User: How does this starting nanobody sit on its target, a peptidase S9 prolyl oligopeptidase catalytic domain-containing protein from a candidate division WOR-3 bacterium?

Target: MKEIKRVGDSLGWILATCHKSKKRRDFWQNDQDIIKTYQKLVGNYPVDSSRIFLYGFSAMGVQALLELFLHPERFRGVIAVCAHSQALSFARWEKLKGKLVYLVSREKDWNLAENHYLHQIFREKGVLDTLVITPGEHSIGDLKELLKASIWLERNR

Nanobody: QVQLQESGGGLVQAGGSLRLSCAASGSPISRLLIGWYRQAPGKQRELVAHSVNVDFPYYADSVKGRFTISRDNAKNTVYLQMNSLKPEDTAVYYCNAIERAGLFRGENYWGQGTQVTVSS

Backbone model:
């Protein structure tokens, strides 16, 4: 978590994570935790919403996509690692044009096919995305991967 | 609960065609994310074709233009039509289905596989 915050601070971004959210809770409770974190952030800092990105792994990557879809006015984009595609049912595509999504999937991850679908639909609907596929299984990755994703987001915002 | 049975594999000469079938039971295929994977001897299993959305099928670059995924909801079956087969397509082909429950990880099902052998 400190390393993730340092990456955001180095780029002049606010890179929020769902570290208080738990996988066993329903998505509504996670959304409430994220909203509270967002409200604390914007209440304590002179933030620019065009610089707020969400980052999540697995179920929290799905949560991050869900938050972008539900609250496009609050977030510029998402880094979703090994997420699946079920949050798409909440997308309001007109409000998502120009949003940024960095997708990471692994060759042996059971979510690989859904990430190909995420990539295809984002291109069709005007979300600026990229899909990076790396070797291995369902895993969060390292800080080098997060940095690459963050640089891509900066170049395209 | 979901069971998948592949069929339609066999021996075929290069340039030939085969149609694989994946018959599903325990859930309508309209509620399943079904696709095809393959594993050649000594290699890792790879995604071949998937129709997470029927309007946006995915194909691996190595099979694009030669393979077509389709489905028949009435027969609860997903197909892989394989044309212009090459020796490099020799593998065990697996059907995979994912049944989602909410936003978290769902159940993941595999068939037992069907052998496809393409001779020169």

Advisor: CDR3 sets Leu103 in a largely hydrophobic pocket and pairs Arg100 with target Glu114. CDR2 lies along the target helix bearing His116 and Tyr117. Numbering is sequential along each chain, and edits always concern the binder. All structures and binding outcomes here are computer predictions, not measurements.

User: What does p.Leu33Thr/p.Leu103Thr do?

Advisor: Leu33, in CDR1, rests against target Glu114. Leu103 contacts the pocket's Phe27, Val62, Leu66, Gln86, Ala87 and Phe90, with a backbone hydrogen bond to target His84. The step ranks far lower. No reliable pose emerges, but threonine may be too small and polar for the pocket.

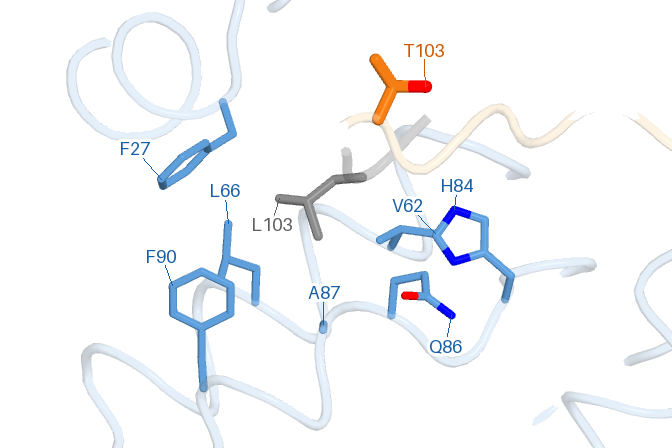
Binder p.Leu103Thr overlaid on the earlier pose near target Phe27 and Phe90, with the old side chain gray, the new orange and the target blue. The close-ups each come from a single predicted structure, whose polar contacts are dashed; some don't hold up in repeat predictions, and the text doesn't count them.

User: And p.Leu33Thr/p.Arg105Gly?

Advisor: Leu33 touches target Glu114, and Arg105 lies against target Trp110. The pair comes out behind in the prediction. Its placement is uncertain, though glycine would give up the side-chain packing and might loosen CDR3.

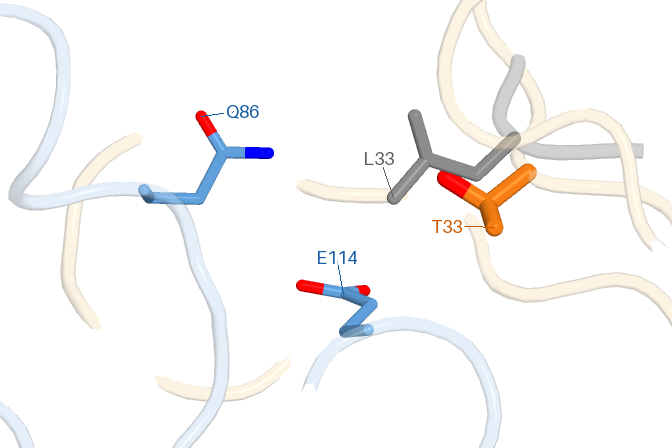
Binder p.Leu33Thr near target Gln86 and Glu114.

User: What about p.Gly102Phe/p.Leu103Phe?

Advisor: Gly102 grazes target Gln86, beside Leu103 in the pocket. The calculation strongly disfavors this step and settles on no dependable pose. Adjacent rings could crowd the site.

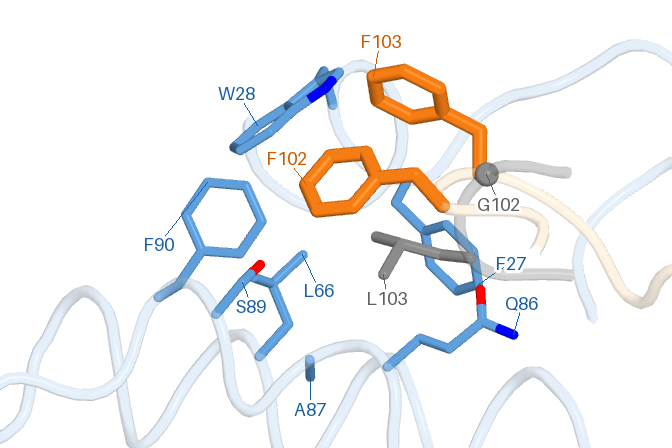
Binder p.Gly102Phe/p.Leu103Phe near target Phe27, Trp28 and Phe90.

User: How does p.Val52Ile/p.Leu103Ile fare?

Advisor: Val52 meets target Ala113, Glu114 and Tyr117, while Leu103 occupies the pocket. The variant ranks far lower, with no trustworthy pose. Isoleucine branches nearer the backbone than leucine and may fit poorly, or the extra bulk at 52 may interfere.

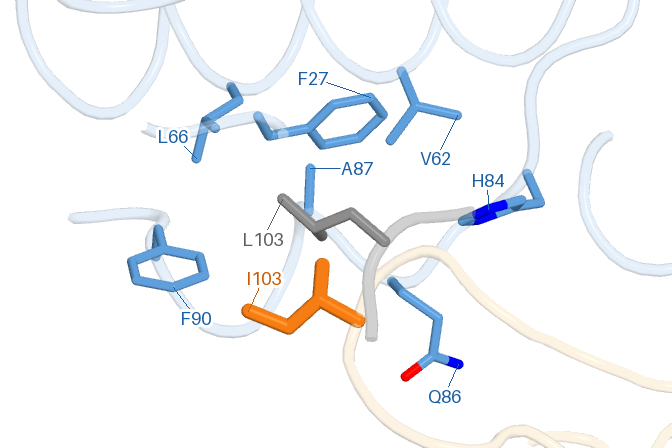
Binder p.Leu103Ile near target Phe27, Val62 and Leu66.

User: And p.Arg100Leu/p.Leu103Ser?

Advisor: Besides its salt bridge, Arg100 hydrogen-bonds to target Asn111 and touches His84 and Gln86, which Leu103 also contacts. The step is predicted to be very harmful. The geometry is unresolved, but it presumably sacrifices both charge pairing and pocket filling.

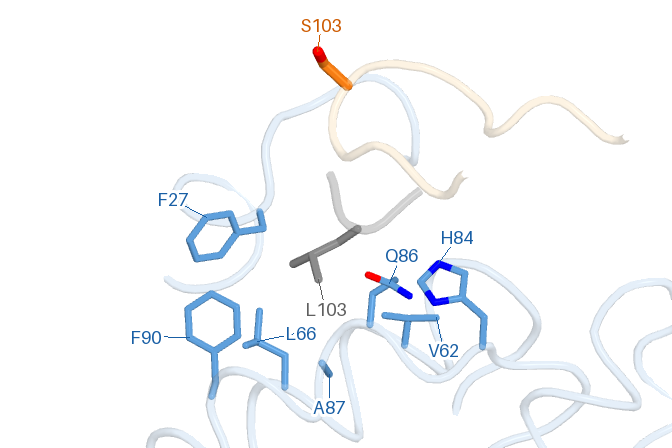
Binder p.Leu103Ser overlaid on the earlier pose near target Phe27 and Phe90.

User: What happens with p.Tyr58Pro/p.Arg100Lys?

Advisor: Tyr58 leans on target His116, and Arg100 links target Asn111 and Glu114. This falls far behind in the prediction, without a clear pose. Lysine keeps the charge but may miss arginine's hydrogen bonds, and proline could distort the backbone.

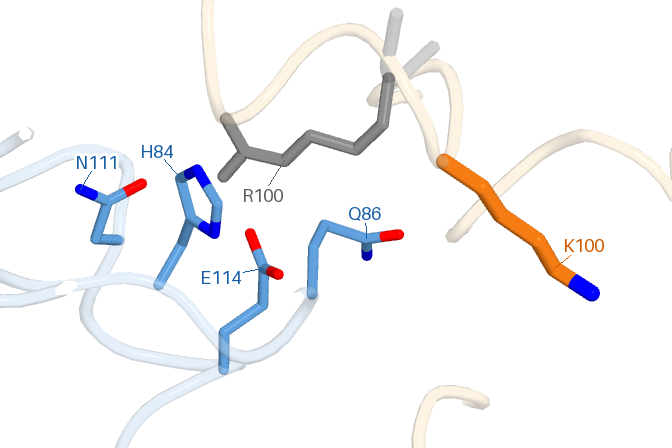
Binder p.Arg100Lys overlaid on the earlier pose near target Asn111 and Glu114.

User: And p.Leu33Phe/p.Arg100His?

Advisor: Both original residues contact target Glu114. The variant ranks lower and cannot be placed confidently. Histidine, shorter and mostly neutral, probably cannot keep the salt bridge.

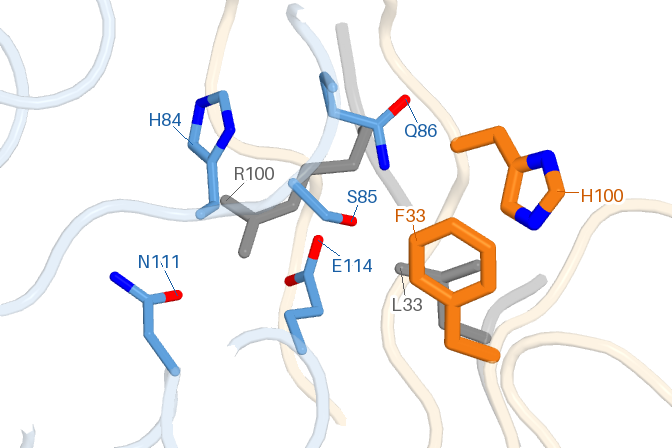
Binder p.Leu33Phe/p.Arg100His near target His84, Asn111 and Glu114.

User: What about p.Leu33Trp/p.Arg105His?

Advisor: Leu33 adjoins target Glu114, and Arg105 target Trp110. The step is heavily disfavored by the calculation. Without a credible pose, crowding by the new tryptophan is only a guess.

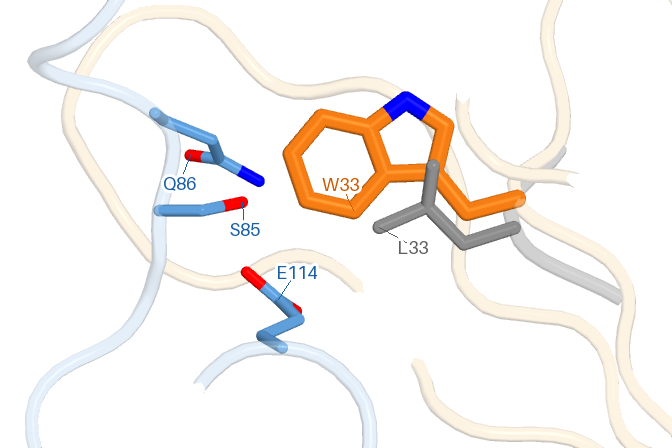
Binder p.Leu33Trp near target Ser85, Gln86 and Glu114.

User: And p.Leu33Gln/p.Pro57Ser?

Advisor: Leu33 touches target Glu114, and Pro57 has a backbone hydrogen bond to target Gln120. This ranks far higher and becomes the incumbent. Gln33 keeps the packing and adds a hydrogen bond to Glu114, while Ser57 has no lasting contact. Binder Phe56 trades target Glu124 for His116, and binder Asn53 leaves target Tyr117. An amide plausibly suits the carboxylate better than leucine does, although neither edit is tested alone.

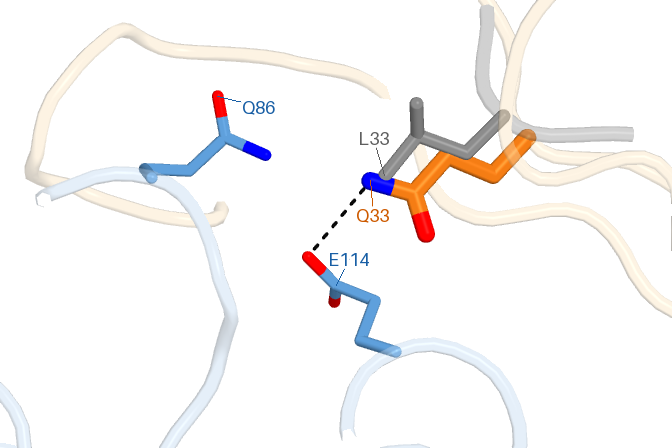
Binder p.Leu33Gln near target Gln86 and Glu114.

User: From there, what does p.Pro28Ser/p.Phe104Tyr do?

Advisor: Pro28 has no stable contact, and Phe104 now rests on target Phe27. The calculation favors the pair, so both join the incumbent. Ser28 finds no steady partner and Tyr104 still meets Phe27, so the contacts do not explain the gain.

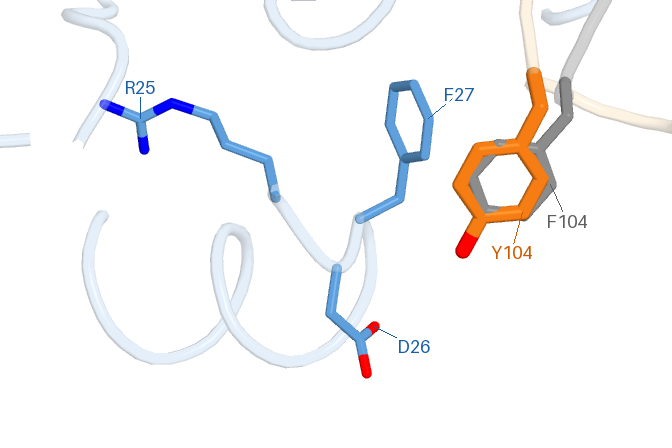
Binder p.Phe104Tyr near target Arg25, Asp26 and Phe27.

User: How about p.Gly102Asn/p.Leu103Ile?

Advisor: Gly102 brushes target His84 and Gln86, and Leu103 now sits against target Phe27, Gln86, Ala87 and Phe90. The step ranks below the incumbent. Asn102 holds no contact, and Ile103 keeps the backbone bond but loses Ala87 and Phe90, suggesting poorer pocket filling. Binder Tyr104 gains hydrogen bonds to target Asn30 and Gln63, while binder Arg105 leaves target Trp110.

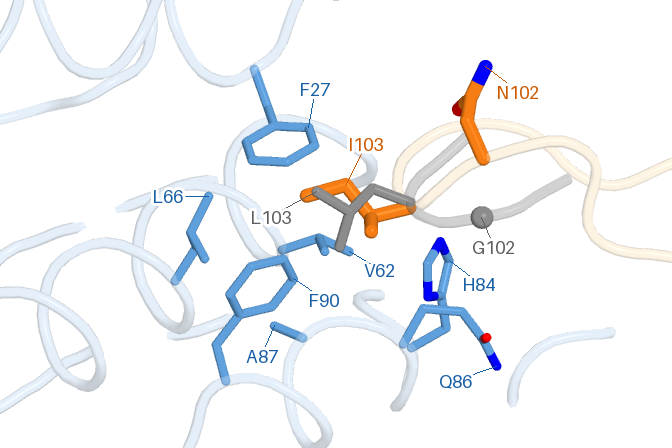
Binder p.Gly102Asn/p.Leu103Ile near target Phe27, Ala87 and Phe90.

User: And p.Phe56Met/p.Leu103Trp?

Advisor: Phe56 spans target His116, Tyr117 and Gln120, with Leu103 in the pocket. The prediction puts this far behind. Met56 retains only Tyr117, whereas Trp103 keeps leucine's contacts and adds target Val62 and Leu66. Lost helix packing, strain from tryptophan's bulk, or both may outweigh those additions.

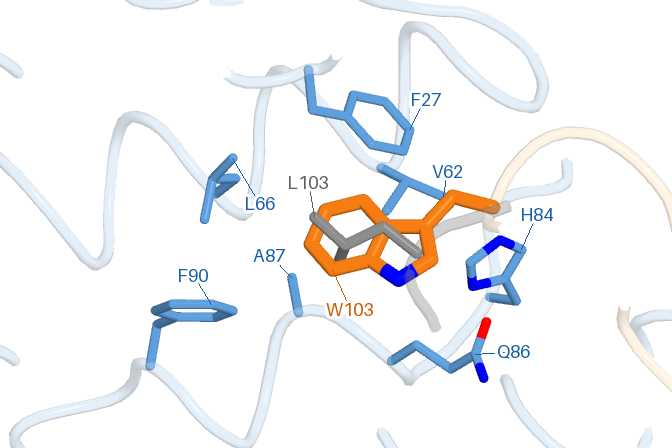
Binder p.Leu103Trp near target Val62, Leu66 and Phe90.

User: What does p.Gln33Leu/p.Tyr104Phe do?

Advisor: Gln33 hydrogen-bonds to target Glu114, and Tyr104 touches target Phe27. Reverting both is predicted to be harmful. Leu33 packs without the bond, while Phe104 meets target Arg25 and Phe27. This fits a useful hydrogen bond at 33, though the tyrosine may also matter.

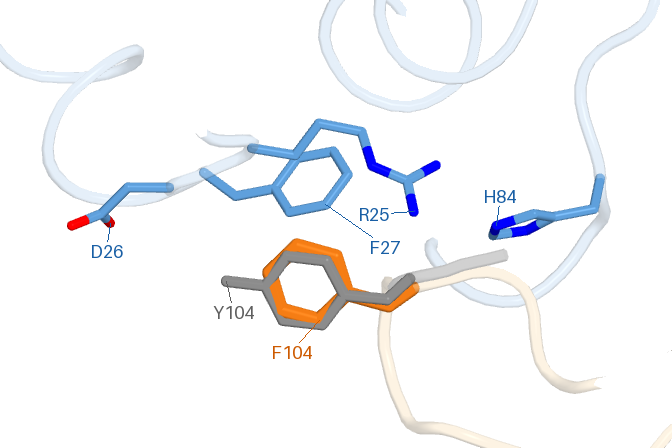
Binder p.Tyr104Phe near target Arg25 and Phe27.

User: And p.Tyr58Phe/p.Arg100Tyr?

Advisor: Tyr58 contacts target His116, and Arg100 bonds to target Asn111 and Glu114. The variant ranks lower. Phe58 adds target Leu112 and Ala113, but binder Leu47 loses both and binder Val52 loses Ala113. Tyr100 hydrogen-bonds to Glu114, yet lacks the salt bridge and the Asn111 bond, a likely cost.

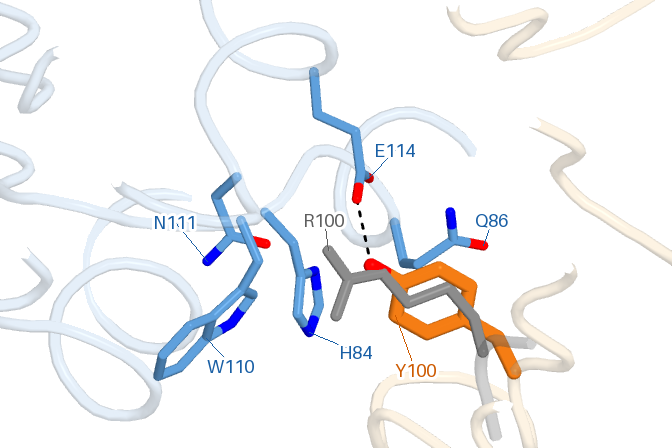
Binder p.Arg100Tyr near target His84, Asn111 and Glu114.

User: What about p.Phe56Leu/p.Arg105Asn?

Advisor: Phe56 covers target His116, Tyr117 and Gln120, and Arg105 flanks target Trp110. The calculation strongly disfavors this step. Leu56 merely skims Tyr117, and Asn105 leaves Trp110, only grazing target His84 and Asn111. The smaller side chains probably cover too little surface.

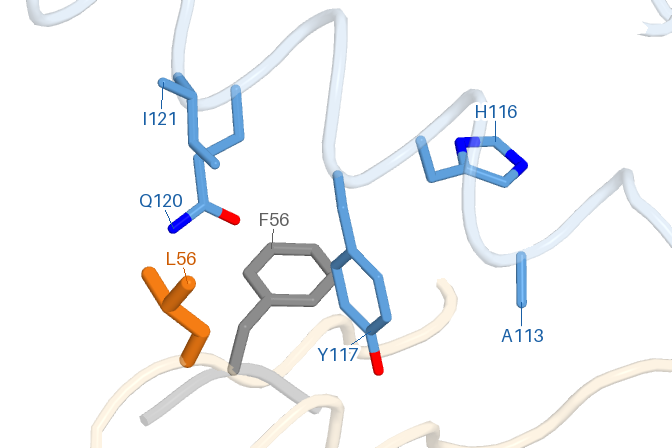
Binder p.Phe56Leu near target His116, Tyr117 and Gln120.

User: And p.Tyr58Ser/p.Arg100Tyr?

Advisor: Tyr58 lies on target His116, and Arg100 pairs with target Glu114. This ranks far lower. Tyr100 again swaps the salt bridge for a hydrogen bond, Ser58 hardly reaches the helix, and binder Ile98 and Asn108 lose target Trp110. The milder drop with Phe58 alongside Tyr100 suggests that a ring at 58 matters.

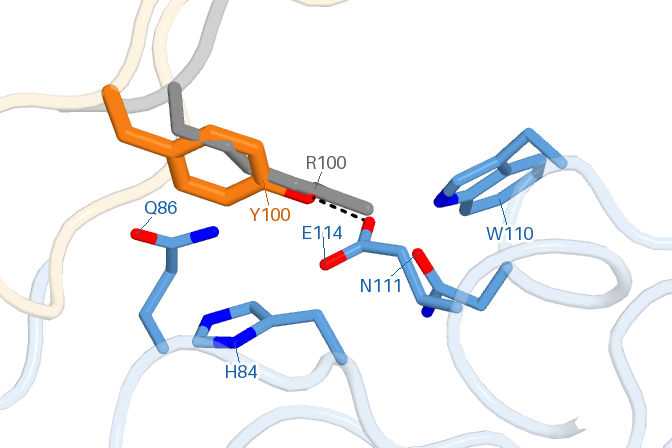
Binder p.Arg100Tyr near target Trp110, Asn111 and Glu114.

User: How does p.Tyr58Asn/p.Leu103Asn fare?

Advisor: Tyr58 meets target His116, and Leu103 fills the pocket. The step comes out far behind in the prediction, with no reliable pose. Small polar amides probably replace neither the ring nor the hydrophobic packing.

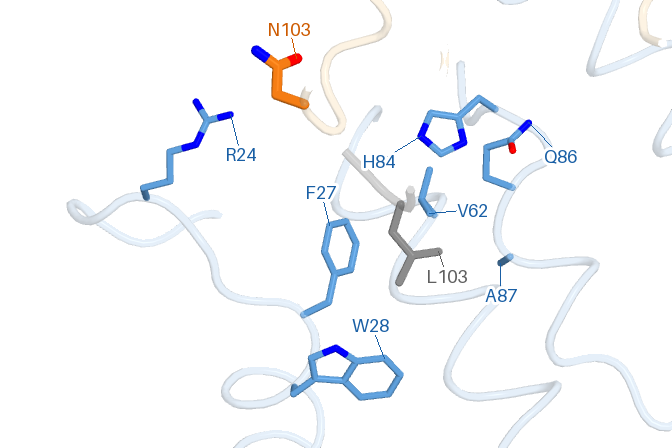
Binder p.Leu103Asn overlaid on the earlier pose near target Phe27 and His84.

User: Which design is best overall?

Advisor: The incumbent, carrying p.Pro28Ser/p.Leu33Gln/p.Pro57Ser/p.Phe104Tyr, ranks far above the start and has a confidently predicted interface.

Its sequence: QVQLQESGGGLVQAGGSLRLSCAASGSSISRLQIGWYRQAPGKQRELVAHSVNVDFSYYADSVKGRFTISRDNAKNTVYLQMNSLKPEDTAVYYCNAIERAGLYRGENYWGQGTQVTVSS

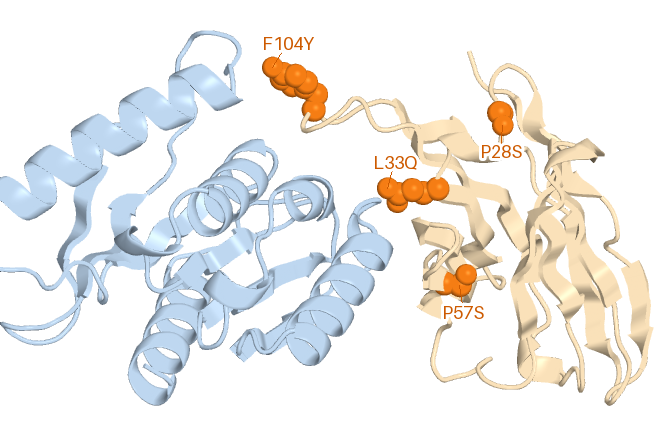
The final complex, with the target pale blue, the binder pale orange and side chains differing from the start as orange spheres.

User: What does this target want from a binder?

Advisor: The predictions favor polar partners for target Glu114: a hydrogen-bonding Gln33 and a charged Arg100, which also reaches target Asn111. They favor leucine at binder 103 for the pocket, aromatic rings at 56 and 58 along the helix, Tyr104 against target Phe27 and a long Arg105 against target Trp110.

They argue against removing the charge at 100, shrinking 56, 58 or 105, or making 103 polar, bulkier or differently branched. Because the edits come in pairs, each single-position preference remains an inference.